# A minibinder on the helix and strand of a DUF503 protein

The surface we are looking at belongs to a DUF503 domain-containing protein from an unclassified Spirochaetota bacterium. Our 79-residue minibinder covers a helix, a neighbouring strand and the loop that joins them.

Target sequence: MKVLVSKLVFIIPYSSSLKDKRNIIRAIKDRVWSKFRASISEVEEQNSIQRAVLGLVYVSNDSKLLESLLSKIIDMLETSFPGLIHDYEYYVETH

Starting binder: DLSPLQYVRLKKKVFDRYAREDPDIEKFFDPEMYAEVKRGYEELKKRNPGISDEEAMEIVMREMIEVVRRKMEEERARQ

Here is the predicted structure of the unmutated complex.
Amino acid sequence: MKVLVSKLVFIIPYSSSLKDKRNIIRAIKDRVWSKFRASISEVEEQNSIQRAVLGLVYVSNDSKLLESLLSKIIDMLETSFPGLIHDYEYYVETH
Amino acid sequence: DLSPLQYVRLKKKVFDRYAREDPDIEKFFDPEMYAEVKRGYEELKKRNPGISDEEAMEIVMREMIEVVRRKMEEERARQ
């Protein structure tokens, strides 16, 4: 069993309140779930108006599939929410 | 041809150099401008296959940074 574990770092320079950030983060989470069924939640920077770190996990038996999935998620996010992704990290755990 | 993961890292690398010099430029970069950077990068790489990834990103990002600086000047003139 292999698990993709990723942190996605977002910066939203035009966000002026926690409400603004929460609305944008909700849209991101909903889109990732609806299109990819990847579990995703805000895991760091909850009190930041302009930054968010979202944690993402997915399970498979194929690590190439998991890396391809992350690539597709990042591509969708760059298309649907241009410029908001600041950085990412990931690894694939084997269990 | 860059994967989506590699594109994000290249964009960050080049943008951060400009943002270090003038941190306010980030506030004026909206999603449409980032989309234009992506389209311009892809077009430049397509038209110039021998250009390096970093040089292509530098060219398109510099052009967009000039647009952003004009917006900052206009906003300052209104205040």
């Amino acid at each position: 069993m292999k698990v993709l574990v990723s942190k996605l770092v977002f910066i939203i320079p035009y966000s002026s309140s926690l409400k603004d950030k929460r609305n944008i983060i909700r849209a991101i989470k909903d889109r990732v779930w609806s299109k990819f069924r990847a579990s995703i939640s805000e895991v760091e920077e909850q009190n930041s108006i302009q930054r968010a770190v979202l944690g993402l996990v997915y399970v498979s038996n194929d690590s190439k599939l998991l890396e391809s999935l992350l690539s597709k998620i990042i591509d969708m996010l760059e298309t649907s929410f241009p410029g908001l992704i600041h950085d990412y990290e990931y690894y694939v755990e084997t269990h | 041809d860059l994967s989506p993961l590699q594109y994000v890292r290249l964009k960050k690398k080049v943008f951060d150099r400009y943002a270090r010099e003038d941190p306010d430029i980030e506030k004026f970069f909206d999603p449409e401008m980032y989309a234009e950077v992506k389209r311009g990068y892809e077009e430049l790489k397509k038209r110039n296959p021998g250009i390096s990834d970093e040089e292509a990103m530098e060219i398109v990002m510099r052009e967009m940074i000039e647009v952003v600086r004009r917006k900052m000047e206009e906003e300052r003139a209104r205040q």

On the target, the helix offers hydrophobic Leu70 and Ile74 beside acidic Asp75 and Glu78. The loop carries Pro82, Gly83 and Ile85, and the strand includes His86, Asp87, Tyr88 and Tyr90.

Every structure and outcome here comes from computer prediction, with no laboratory measurement behind it. Each trial makes substitutions in the binder and is compared with the current lead, initially the starting design.

## Val8 to Leu, Arg9 to Lys

We begin in the binder's first helix. Val8 rests against the target's Ile85 and Tyr88, while Arg9 forms a salt bridge with Asp87 and a hydrogen bond to the Tyr88 backbone.

The pair is predicted to diminish binding sharply, and no reliable bound structure emerges. Both substitutions look conservative, but leucine may crowd the site, and lysine cannot copy arginine's hydrogen-bonding geometry.

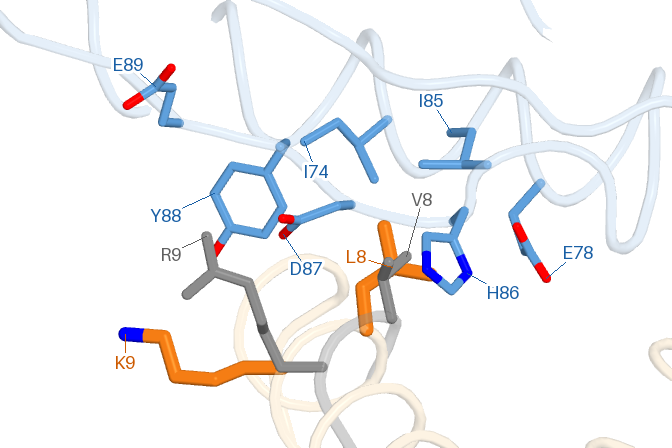
Val8 to Leu and Arg9 to Lys near the target's Ile85, Asp87 and Tyr88, with old side chains gray, new ones orange and target residues blue. Here and below, any dashes link polar atoms that lie close in one sampled model; the discussion ignores those that don't recur across predictions.

## Arg9 to Phe, Tyr34 to Gln

Here the binder's Arg9, the partner of Asp87, changes along with Tyr34 in the third helix, which lies on the target's Pro82 and Gly83.

This is expected to hurt badly, and the binder's placement becomes uncertain. Phenylalanine cannot form a salt bridge and glutamine has no ring to cover the loop, so either could be responsible.

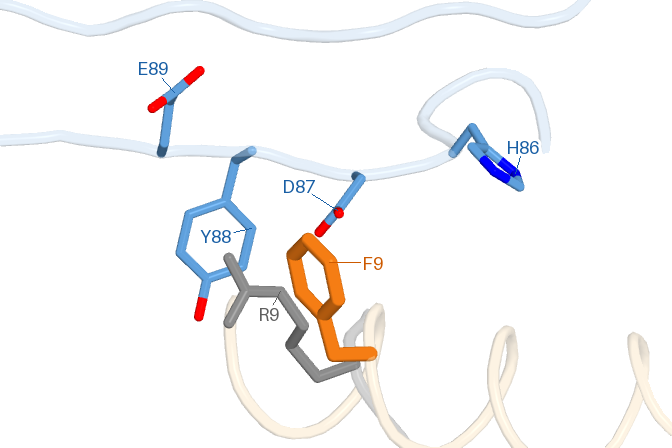
Arg9 to Phe, laid onto the earlier design's pose, beside the target's Asp87 and Tyr88.

## Lys27 to Ile, Ala35 to Trp

Lys27, in the binder's second helix, only grazes the target's Pro13. Ala35, in the third, sits against Pro82.

The variant is predicted to bind worse, with no dependable pose. Tryptophan may be too large for the space alanine fills, though we cannot clear the isoleucine.

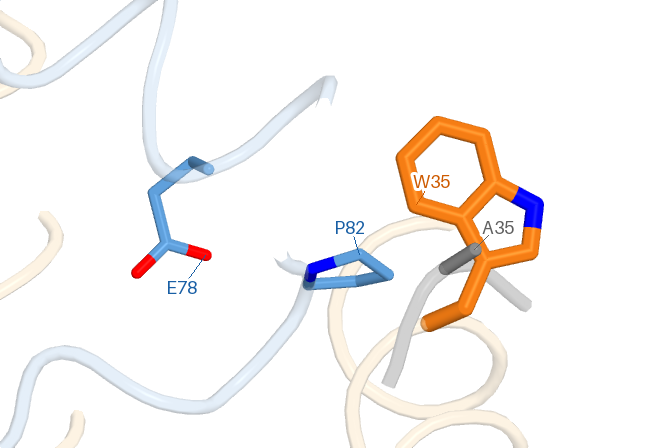
Ala35 to Trp near the target's Glu78 and Pro82.

## Tyr7 to His, Arg9 to Tyr

In the binder's first helix, Tyr7 leans on the target's Glu78, and Arg9 reaches to Asp87 and Tyr88.

Predicted binding is much worse, and the complex is poorly defined. A smaller ring at position 7 and the loss of charge at position 9 may remove support without adding any.

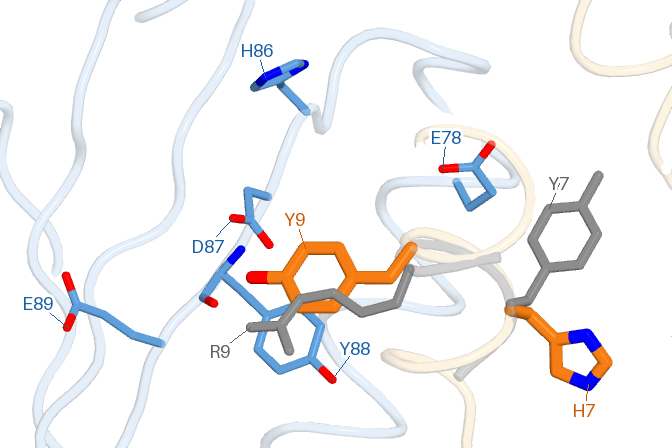
Tyr7 to His and Arg9 to Tyr, laid onto the earlier pose, near the target's Glu78, Asp87 and Tyr88.

## Asp16 to Glu, Tyr34 to Trp

The binder's Asp16, in the first helix, hardly reaches the target's His86. Tyr34 covers Pro82 and Gly83.

These substitutions are predicted to boost binding, and both enter the current lead. Glu16 stays marginal, Trp34 covers the same loop residues, and the binder's Leu5 picks up the target's Tyr90. Proline and glycine make a good resting place for a broad ring, so tryptophan is the likelier contributor, although it is not tested alone.

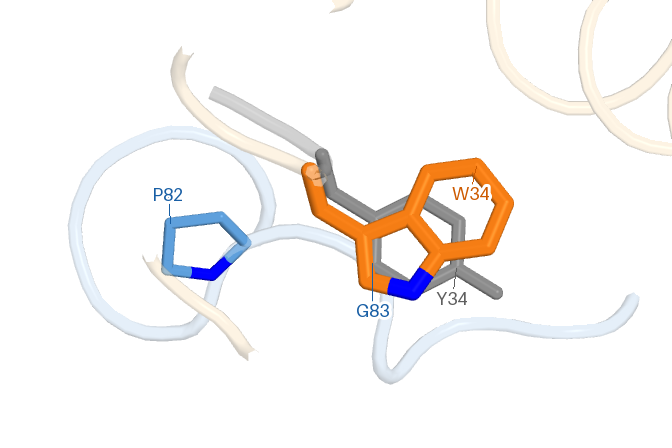
Tyr34 to Trp against the target's Pro82 and Gly83.

## Pro4 to Asp, Arg9 to Ala

Pro4, in the binder's opening loop, touches Ser71, Ile74 and Asp75 on the target helix. Arg9 still pairs with Asp87.

We expect this to hurt greatly, and no trustworthy pose appears. Aspartate would bring negative charge close to Asp75, just as alanine gives up the salt bridge.

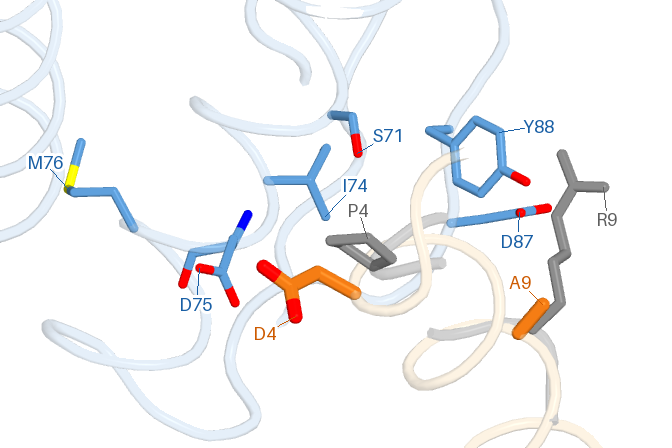
Pro4 to Asp and Arg9 to Ala, laid onto the earlier pose, near the target's Ile74, Asp75 and Asp87.

## Leu5 to Glu, Val8 to Thr

The binder's Leu5 nestles among the target's Leu70, Ser71, Ile74, Tyr88 and Tyr90, and its backbone hydrogen-bonds to Tyr88. Nearby, Val8 meets Glu78, Ile85 and Tyr88.

The change is predicted to diminish binding severely, leaving the arrangement unresolved. Burying a charge and a hydroxyl on this largely hydrophobic patch probably costs favourable interactions with water and returns little.

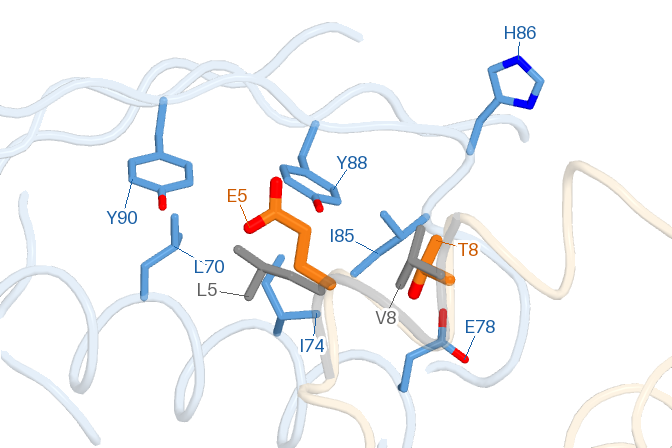
Leu5 to Glu and Val8 to Thr, laid onto the earlier pose, among the target's Leu70, Ile74, Ile85 and Tyr88.

## Gln6 to Ala, Glu26 to Ala

Gln6, in the binder's first helix, brushes the target's Tyr88. Glu26, in the second, rests on Pro13.

The variant is predicted to bind better and becomes the current lead. Both alanines make only glancing contact, while the binder's Lys38 settles against the target's Glu78. Alanine favours helices, which might help, but the contacts offer no clear explanation.

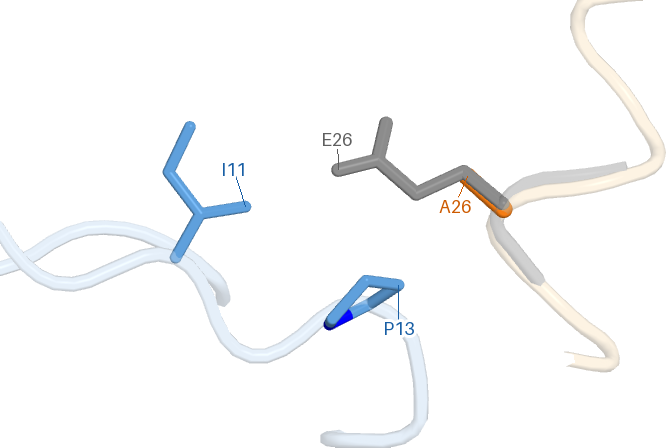
Glu26 to Ala near the target's Ile11 and Pro13.

## Pro4 to Trp, Arg9 to Ser

We return to the binder's Pro4, on the target's Ser71, Ile74 and Asp75, and to Arg9, on Asp87 and Tyr88.

Together these are predicted to boost binding substantially, and we carry both forward. Trp4 keeps proline's partners and adds a backbone hydrogen bond to Ser71. The binder's Lys38 gains a salt bridge with Asp75, and its Lys12 a hydrogen bond to His86. Meanwhile Ser9 has no steady contact, Leu5 loses its packing against Ile74 and Tyr88, and Lys12 leaves Asp87.

So arginine is dispensable in this setting, even though the earlier variants lacking it fared poorly. A firmer hold on the target helix plausibly outweighs its loss, but we cannot separate the two substitutions.

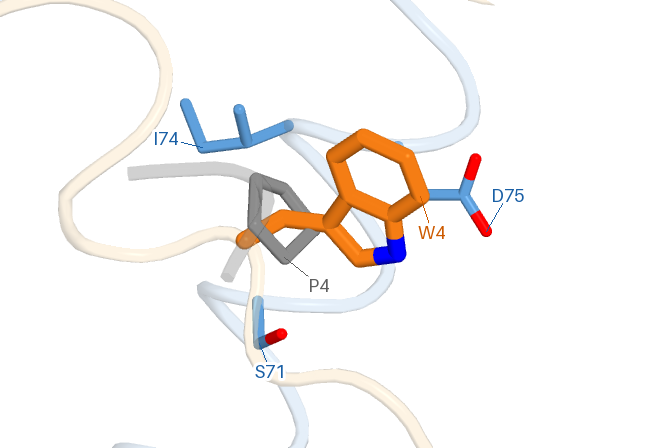
Pro4 to Trp against the target's Ser71, Ile74 and Asp75.

## Leu2 to Val, Trp4 to Tyr

Both positions lie in the binder's opening loop. Leu2 skims the target's Ser71, and Trp4 spans Ser71, Ile74 and Asp75.

This pair is expected to hurt binding. Val2 remains peripheral, and Tyr4 keeps the same partners and the backbone hydrogen bond. The binder's Lys11 gains a hydrogen bond to the Ile85 backbone, while Lys12 loses its bond to His86. The smaller ring may cover the helix less fully, though the contacts leave that open.

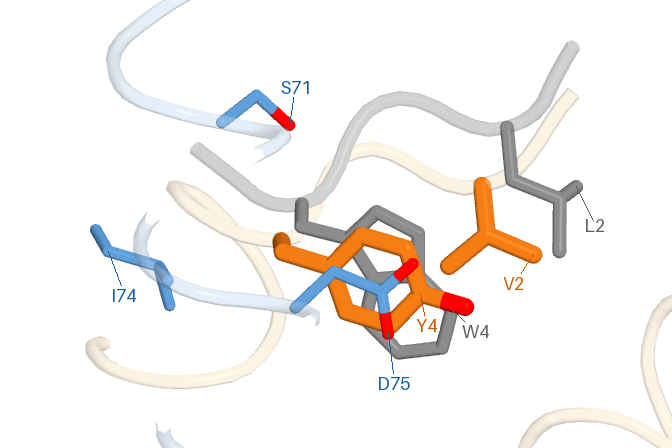
Leu2 to Val and Trp4 to Tyr near the target's Ser71, Ile74 and Asp75.

## Trp4 to Asn, Lys38 to Asn

The binder's Trp4 and Lys38 both touch the target's Asp75. Lys38, from the third helix, forms the salt bridge, lies along Glu78 and hydrogen-bonds to Thr79.

The result is predicted to bind far worse, with no convincing placement. Short, neutral asparagine probably replaces neither the ring's surface nor lysine's reach and charge.

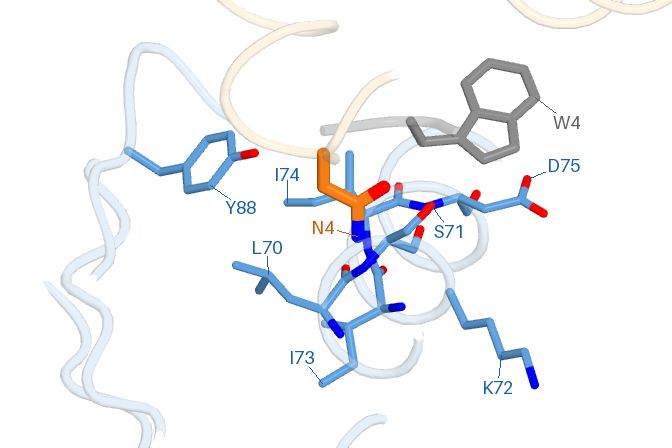
Trp4 to Asn, laid onto the earlier pose, beside the target's Ser71, Ile74 and Asp75.

## Ala35 to Leu, Lys38 to Phe

In the binder's third helix, Ala35 meets the target's Pro82, and Lys38 engages Asp75, Glu78 and Thr79.

A large drop in binding is predicted, and the pose is unreliable. Phenylalanine offers the acidic patch no counter-charge, and leucine, like tryptophan earlier, may crowd Pro82.

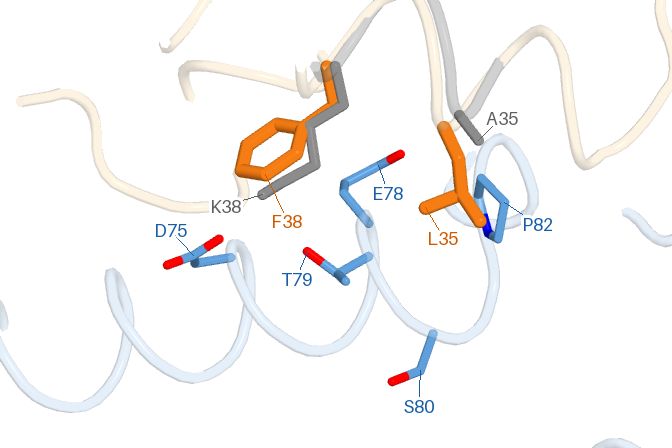
Ala35 to Leu and Lys38 to Phe, laid onto the earlier pose, near the target's Asp75, Glu78, Thr79 and Pro82.

## Trp4 to Glu, Tyr7 to Phe

The binder's Trp4 lies across the target's Ser71, Ile74 and Asp75, with Tyr7 against Glu78.

These are expected to hurt considerably. Phe7 still touches Glu78, but Glu4 loses Ser71 and Ile74 and puts its negative charge beside Asp75. The binder's Lys12 and Lys38 lose their hydrogen bonds to His86 and Thr79. Leu5 regains Ile74 and Tyr88, evidently without making up the difference. Repulsion and lost packing at position 4 seem the likeliest causes.

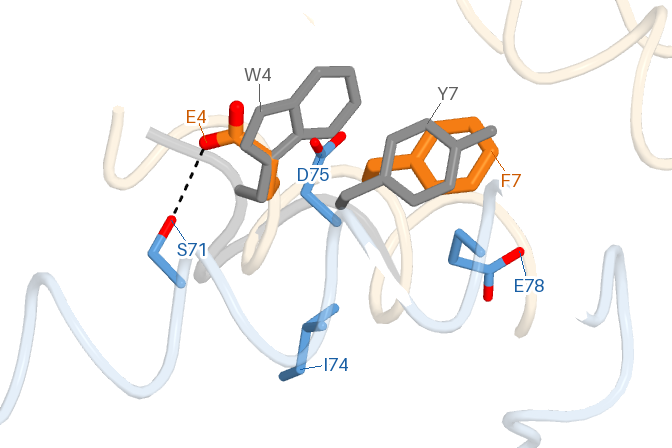
Trp4 to Glu and Tyr7 to Phe near the target's Ile74, Asp75 and Glu78.

## Lys11 to Glu, Lys12 to His

From the binder's first helix, Lys11 forms a salt bridge with the target's Glu78, and Lys12 hydrogen-bonds to His86.

The substitutions are predicted to diminish binding markedly, and no clear complex results. Reversing the charge opposite Glu78 likely turns attraction into repulsion, and histidine may be too short to replace Lys12.

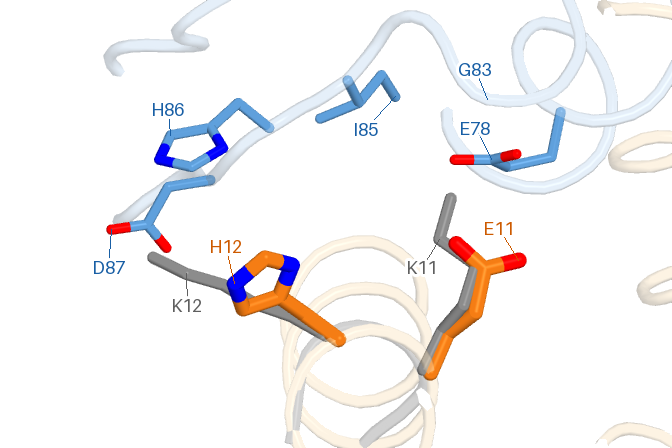
Lys11 to Glu and Lys12 to His, laid onto the earlier pose, near the target's Glu78 and His86.

## Tyr7 to His, Val8 to Asn

The binder's Tyr7 rests on the target's Glu78, and neighbouring Val8 on Ile85 and Tyr88.

This variant is predicted to bind much worse, and its position is uncertain. Asparagine's polar amide probably suits that hydrophobic spot poorly, though histidine may share the blame.

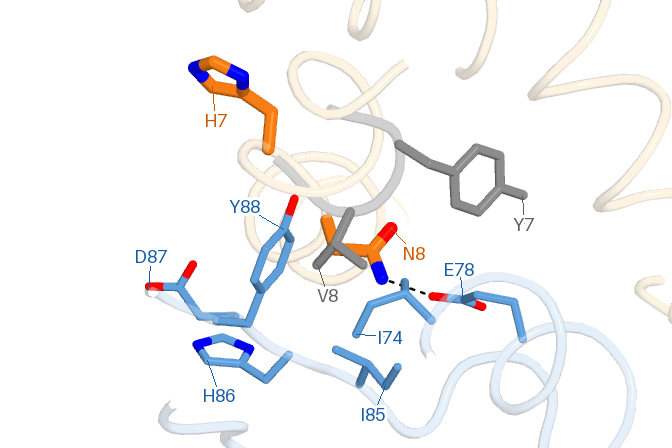
Tyr7 to His and Val8 to Asn near the target's Glu78, Ile85 and Tyr88.

## Val8 to Phe, Lys12 to Met

The binder's Val8 sits against the target's Ile85 and Tyr88, one helical turn from Lys12 and its hydrogen bond to His86.

The pair is expected to hurt a great deal, again without a credible pose. Phenylalanine may overfill valine's space, and methionine lacks lysine's hydrogen-bond donor.

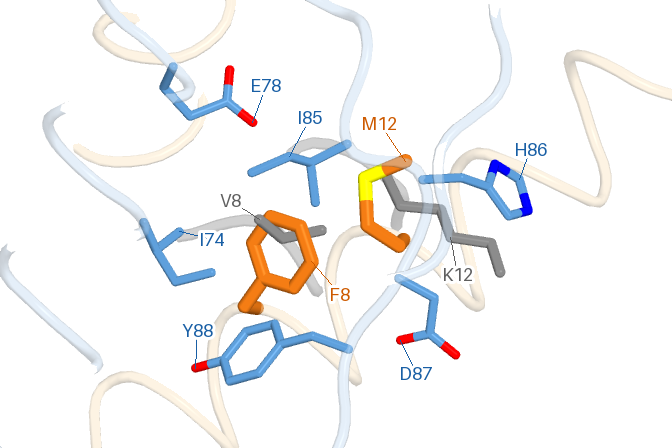
Val8 to Phe and Lys12 to Met near the target's Ile85, His86 and Tyr88.

## What this target wants from a binder

The best design overall is the lead that emerges from Pro4 to Trp and Arg9 to Ser, and it also carries Ala6, Glu16, Ala26 and Trp34. Its interface is confidently modelled, and it is predicted to bind far better than the start.

Final binder: DLSWLAYVSLKKKVFERYAREDPDIAKFFDPEMWAEVKRGYEELKKRNPGISDEEAMEIVMREMIEVVRRKMEEERARQ

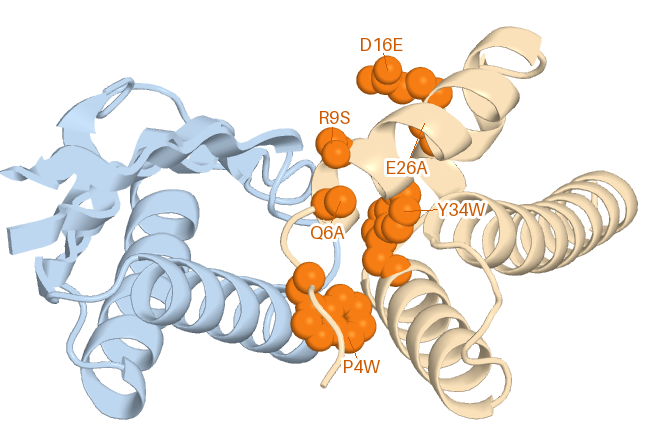
The whole final complex, with the target pale blue, the binder pale orange and side chains that differ from the start as orange spheres.

Because the substitutions come in pairs, each preference is an inference. The predictions favor broad aromatic side chains at binder position 4, over the target helix, and position 34, over Pro82 and Gly83. They favor keeping hydrophobic Leu5 near Leu70 and Tyr90, compact Val8 against Ile85 and Tyr88, Tyr7 on Glu78, and small Ala35 beside Pro82.

Around that packing, they favor lysines: Lys11 for the target's Glu78, Lys38 for Asp75 and Thr79, and Lys12 for His86. Position 9 can do without its salt bridge, at least alongside Trp4.

They disfavor polar replacements at positions 5 and 8, extra bulk at 8 and 35, and negative charge facing Asp75 or Glu78. The binder's Glu42 still sits near Asp75, and whether changing it would help remains untested.